User: The site on this shikimate kinase from Sporomusaceae mixes hydrophobic side chains with charged and polar groups, across helices, strands and loops. How does a binder cover the oily parts while satisfying the polar ones?

The target is: MKNIVLIGMPGSGKSSIGAMVSEKLKTTFLDIDHYIEVKEQKKIPELFLSGEAYFRQIESNAVKELYRENSLVIATGGGIVTRPENMVLLRETGIIFYIERPLPMILASSDLTTRPLLAEDNNKIYTLHQERKHLYENYCHFRIPNHGILEKAAEQIVTIIKESQ

The starting 76-residue minibinder is: SVLESWRILQRLPPDLHRRVFILLAFFAFKLGRDAKGNDEALARIDAEFAAWLAGVAPQLTGEEVDAVRELYESFK

Computed backbone of the complex, before any changes:
Amino acid sequence: MKNIVLIGMPGSGKSSIGAMVSEKLKTTFLDIDHYIEVKEQKKIPELFLSGEAYFRQIESNAVKELYRENSLVIATGGGIVTRPENMVLLRETGIIFYIERPLPMILASSDLTTRPLLAEDNNKIYTLHQERKHLYENYCHFRIPNHGILEKAAEQIVTIIKESQ
Amino acid sequence: SVLESWRILQRLPPDLHRRVFILLAFFAFKLGRDAKGNDEALARIDAEFAAWLAGVAPQLTGEEVDAVRELYESFK
């Protein structure tokens, strides 16, 4: 089975939806930020203290490791799309799902204090979205709405995967 | 220590390093989501981890096996 890769804005529900997909397909779930934290023995905000470029390199190294696998459900960080080499590798071995959640819903229901680019000003989410929307749209194979019913988004992904076999 | 166990595992050959850390991250996720305040879930996750470790242990030294266990326990 190809990898299943979830991309989208911070707080779009990638990790929760990805975990549900992995349970339905009986495969391994991996949140790439958590994978990085285990490998580096540091939290994401700590890694950002050395600069965003430093973190993006660690993130790209993790992509180089993970894309070689198969049958993983991978929830990615919101900025993974900002380095094209990440998406080349992830598309080579996986199917890319863009999880779309309306920004007002993300702001209303998400804890953004642990997200280094948003921690000081949650309204920067609109600027990040403006910068990244076209990247999510261009790199994905499928767009999956998340209007709050996580199970519905997970079922749509599972249906697409089963129909593509 | 957790840090020394982590350092031991950094020396693993690339393919084995990748396999070990993917599963450690997966188990850390399951522990964080399911095991807090839930002894039945913890027991199931412990059993799954033990089965996985037994399967990969022939490719590891005794010190490396101990390091994997110590990192796993540190996620609790």

Reply: It needs to match both shape and chemistry, and this one approaches mainly through helix 2, with support from helices 1 and 4. All structures and outcomes here are computational predictions, not laboratory measurements. Each mutant is compared with the parent sequence, meaning the best design so far.

User: What does R18E, in binder helix 2, do?

Reply: It is predicted to destabilize the complex severely. Binder Arg18 rests against target Glu65 and forms a salt bridge with target Glu69, whereas the mutant cannot be placed reliably. Glutamate probably turns attraction into repulsion.

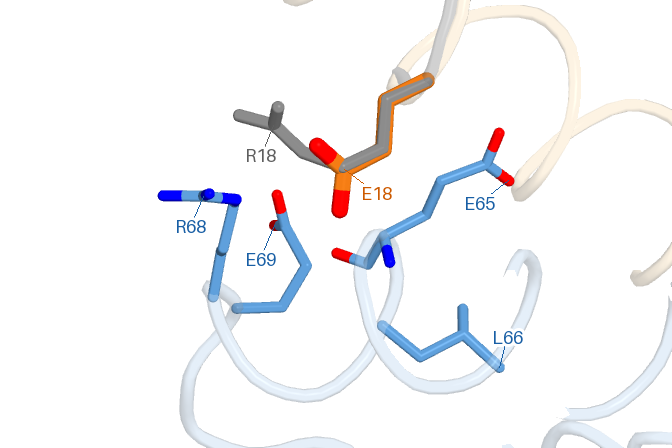
Close-up of R18E, with the old side chain gray, the new one orange, and target Glu65, Leu66, Arg68 and Glu69 blue. Each close-up shows one of several predicted models, with close polar atoms joined by dashes; a bond that most other predictions lack is treated as absent in the text.

User: And R18E together with L71K, in helix 4?

Reply: This pair is also predicted to be very damaging. Binder Leu71 only grazes target Gln41 in the parent sequence, and again no dependable arrangement emerges for the mutant. Lysine does not rescue the charge reversal, though its own effect is unknown.

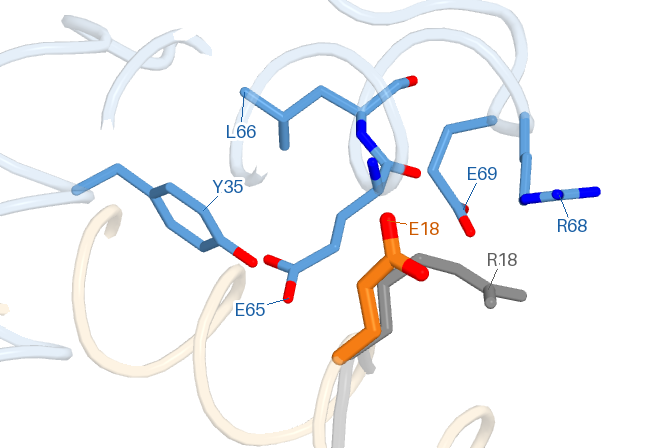
The R18E substitution, with target Tyr35, Glu65, Leu66, Arg68 and Glu69.

User: What about F26S, in helix 2?

Reply: It is predicted to stabilize the complex greatly. Binder Phe26 lies against target Thr28 and Phe29, while serine hydrogen-bonds to the backbone of that Phe29, in a strand. The binder's own Phe29 also gains contact with target Ser15. A small polar group seems to suit this stretch of backbone better than a bulky ring. F26S joins the parent sequence.

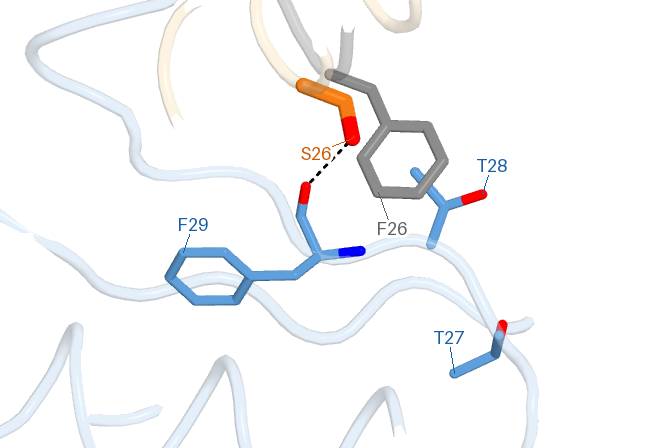
The F26S substitution, with target Thr27, Thr28 and Phe29.

User: How does L71F fare?

Reply: It is predicted to be tolerated, without benefit, and is not kept. The ring packs against target Val38 and Gln41, more than leucine does. However, binder Trp6, Arg18 and Phe29 each lose some packing, and binder Asp34 sits near the like-charged target Glu23, so gains and losses may cancel.

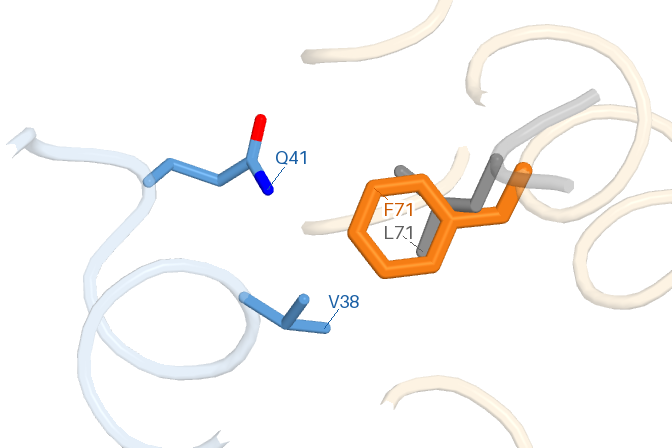
The L71F substitution, with target Val38 and Gln41.

User: What happens with R18K?

Reply: Predicted stability is essentially unchanged, so arginine stays. Lysine retains the packing and the salt bridge to target Glu69 and adds a hydrogen bond to the backbone of target Glu65, while binder Ile22 loses target Leu72. Taken with R18E, this suggests that positive charge matters more than which residue supplies it.

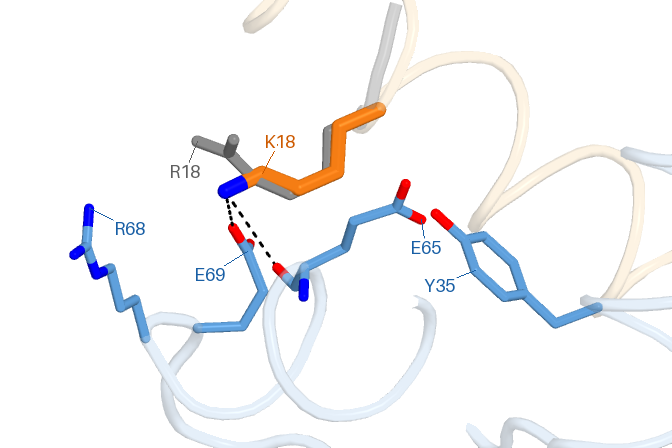
The R18K substitution, with target Tyr35, Glu65, Arg68 and Glu69.

User: And L24Y with F29N, both in helix 2?

Reply: Together they are predicted to destabilize the complex sharply. In the parent sequence, binder Leu24 brushes target Val38, and binder Phe29 covers target Ser15, Ala19 and Phe29. The mutant has no trustworthy placement, so contacts cannot show whether added bulk, lost packing or both are responsible.

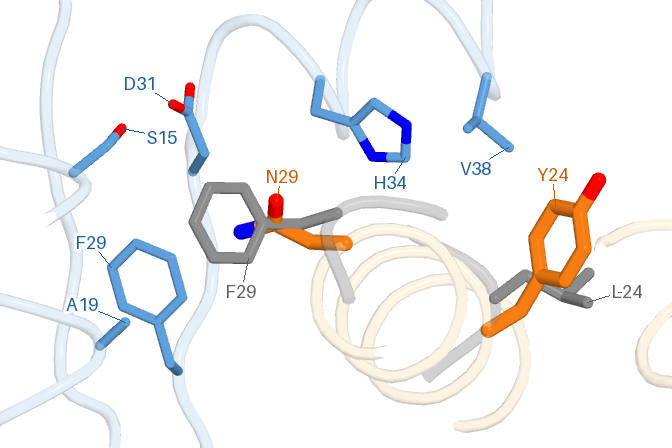
The F29N and L24Y substitutions, with target Ser15, Ala19, Phe29, Asp31, His34 and Val38.

User: What does R33S, further along that helix, do?

Reply: The substitution is predicted to be neutral and is not carried forward. Binder Arg33 forms a salt bridge with target Glu23, and serine makes no lasting contact. That ion pair apparently contributes little.

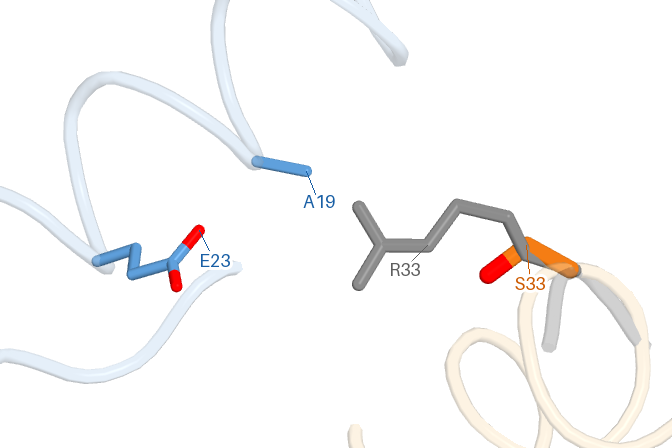
The R33S substitution, with target Ala19 and Glu23.

User: How about I22P, in helix 2?

Reply: It is predicted to be highly damaging. Binder Ile22 nestles among target Leu30, Tyr35, Leu66, Glu69 and Leu72, and with proline the binder finds no convincing position. Proline offers less hydrophobic surface and lacks the backbone NH that a helix uses, so both packing and helix probably suffer.

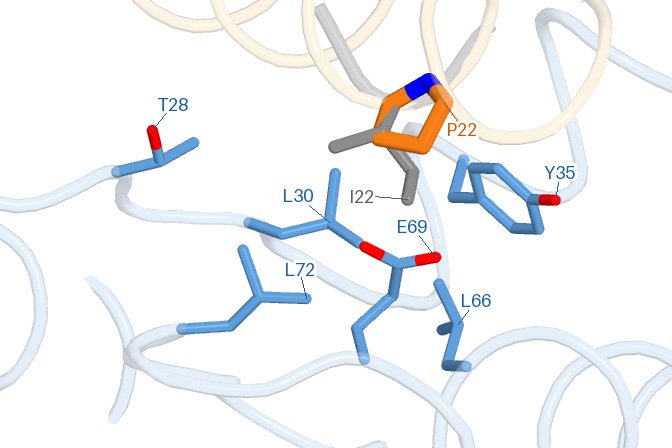
The I22P substitution, with target Thr28, Leu30, Tyr35, Leu66, Glu69 and Leu72.

User: What about G32D in helix 2, combined with L71Q?

Reply: The combination is predicted to be advantageous, and both substitutions enter the parent sequence. Binder Asp32 hydrogen-bonds to target His34, where glycine has no persistent contact, and binder Gln71 turns a glancing touch on target Gln41 into a hydrogen bond. Binder Trp6 loses packing against target Lys39, while binder Arg18 is no longer close to target Arg68. Either new bond may help, but their contributions cannot be separated.

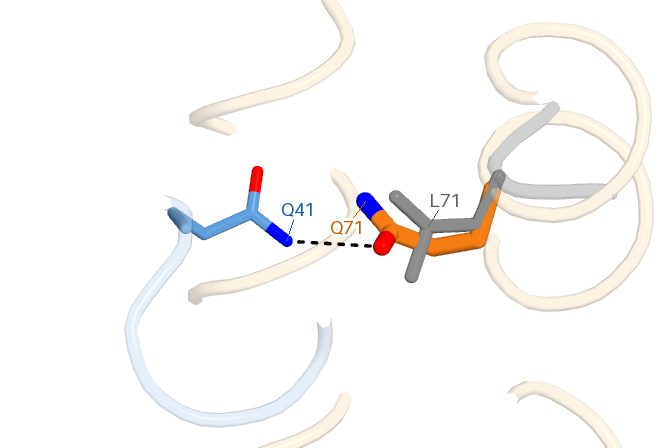
The L71Q substitution, with target Gln41.

User: And A25L with R33V, both in helix 2?

Reply: This mutant is predicted to destabilize the complex substantially. Binder Ala25 sits against target Tyr35, and leucine also reaches target Val38, while valine gives up the salt bridge to target Glu23. Binder Trp6 loses its hydrogen bond to the backbone of target Lys39 and its packing against target Gln41, and binder Ile22 loses target Leu30. Since R33S is tolerated, leucine is the likelier cause.

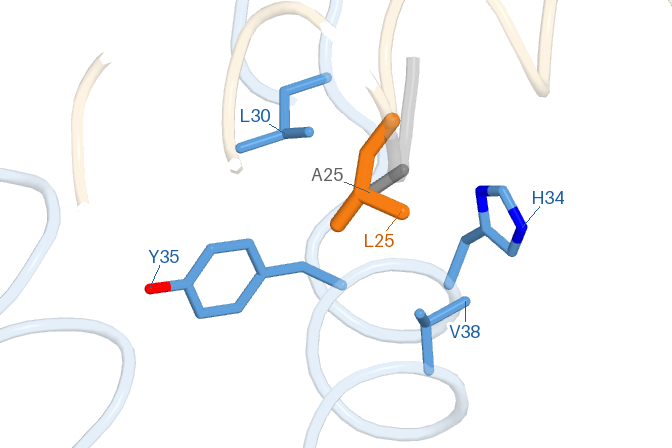
The A25L substitution, with target Leu30, His34, Tyr35 and Val38.

User: What does A25L do alone?

Reply: By itself it is still predicted to be very damaging. Leucine touches target Leu30 and Val38 as well as Tyr35, yet binder Trp6 loses the same interactions, and binder Arg18 stops packing against target Glu69. The larger side chain probably acts as a wedge, gaining local contact while disturbing the fit elsewhere.

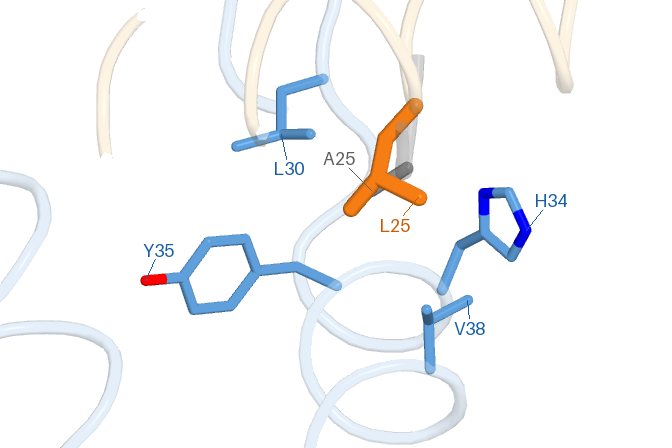
The A25L substitution, with target Leu30, His34, Tyr35 and Val38.

User: How does F21T, in helix 2, fare?

Reply: It is predicted to stabilize the complex, and this mutant becomes the parent sequence. Binder Phe21 contacts target Val38 and Lys39, whereas threonine meets target Tyr35 and Val38. Binder Trp6 now packs against target Val38 and Lys39, suggesting that the smaller residue lets the tryptophan settle in.

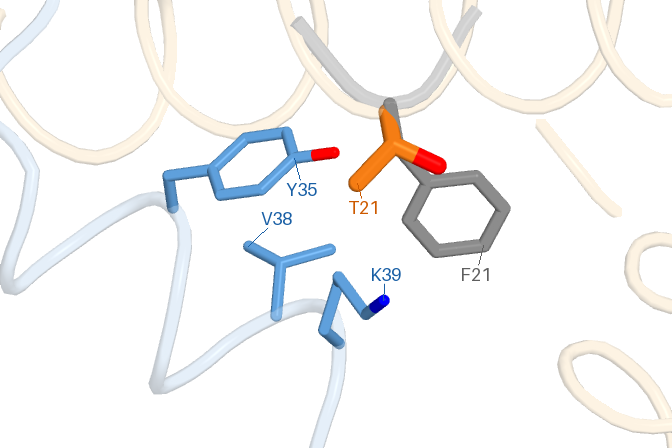
The F21T substitution, with target Tyr35, Val38 and Lys39.

User: What about G55E, in helix 3?

Reply: It is predicted to make no real difference, and is left out. Neither glycine nor glutamate consistently touches the target from there.

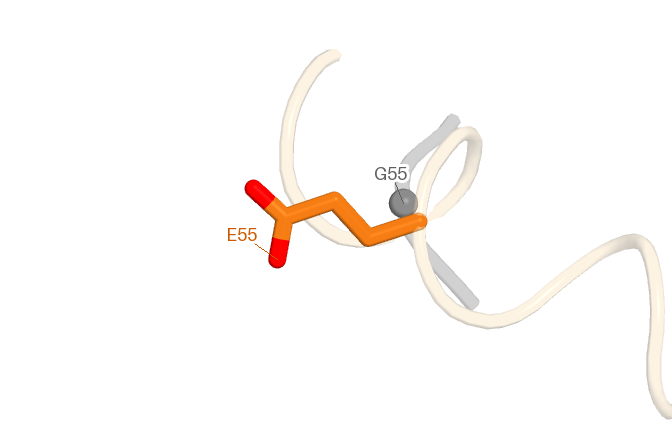
The G55E substitution, with no target residue near enough to draw.

User: And S26N?

Reply: Asparagine is predicted to be tolerated but no better, so serine remains. Both hydrogen-bond to the backbone of target Phe29, supporting the idea that this position suits a compact polar side chain.

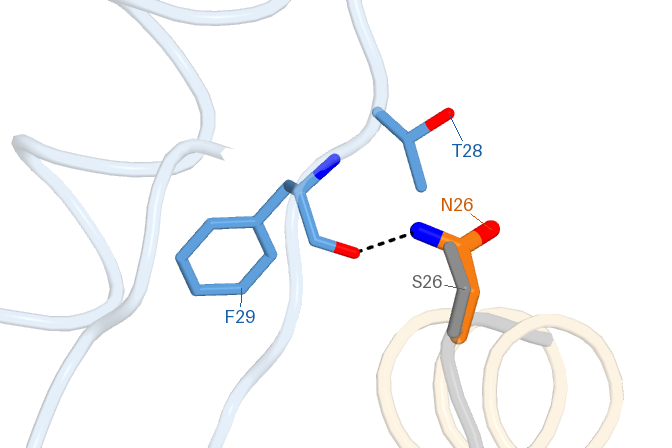
The S26N substitution, with target Thr28 and Phe29.

User: What happens with L23M and F29N, in helix 2?

Reply: The pair is predicted to be neutral and is not adopted. Binder Met23 skims target Thr28, where leucine has no regular contact. Binder Asn29 loses the ring's packing against target Ser15 and Ala19, but still touches target Phe29 and His34 and hydrogen-bonds to target Ser15 and His34, which may compensate. This casts suspicion on L24Y in the earlier pairing, although the parent sequences differ too.

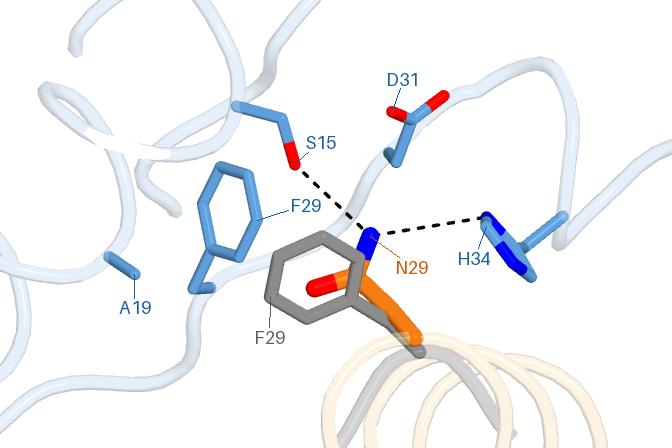
The F29N substitution, with target Ser15, Ala19, Phe29, Asp31 and His34.

User: Which design is best overall?

Reply: The one carrying F21T, F26S, G32D and L71Q. Together these are predicted to stabilize the complex greatly relative to the start, and the interface is modelled with confidence.

Its sequence is: SVLESWRILQRLPPDLHRRVTILLASFAFKLDRDAKGNDEALARIDAEFAAWLAGVAPQLTGEEVDAVREQYESFK

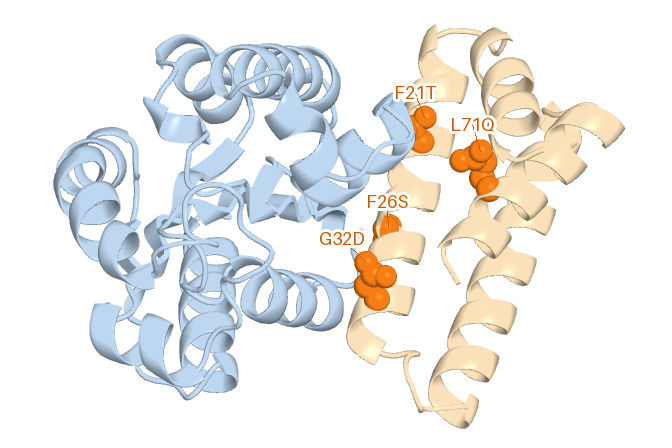
The whole final complex, with the target pale blue, the binder pale orange, and side chains that differ from the start as orange spheres.

User: So what does this target want from a binder?

Reply: The predictions favor an unbroken helix 2 with a positive charge at binder position 18, facing target Glu65 and Glu69, and a hydrophobic residue like binder Ile22 among the target's leucines and Tyr35. Nearby they favor compact binder side chains: threonine at 21, alanine at 25, and serine or asparagine at 26 to bond with the target's strand backbone.

Around that core, binder Trp6 covers target Val38, Lys39 and Gln41, helped by binder Leu3 and Phe75. Binder Asp32 and Gln71, favored as a pair, supply hydrogen bonds to target His34 and Gln41. Binder position 29 accepts aromatic packing or, in at least one setting, hydrogen bonding, while 33 and 55 appear permissive.

The predictions argue against an acid at binder position 18, proline at 22, bulky side chains at 21, 25 or 26, and possibly tyrosine at 24. Extra local contact seems to bring no benefit when it unsettles the rest of the interface.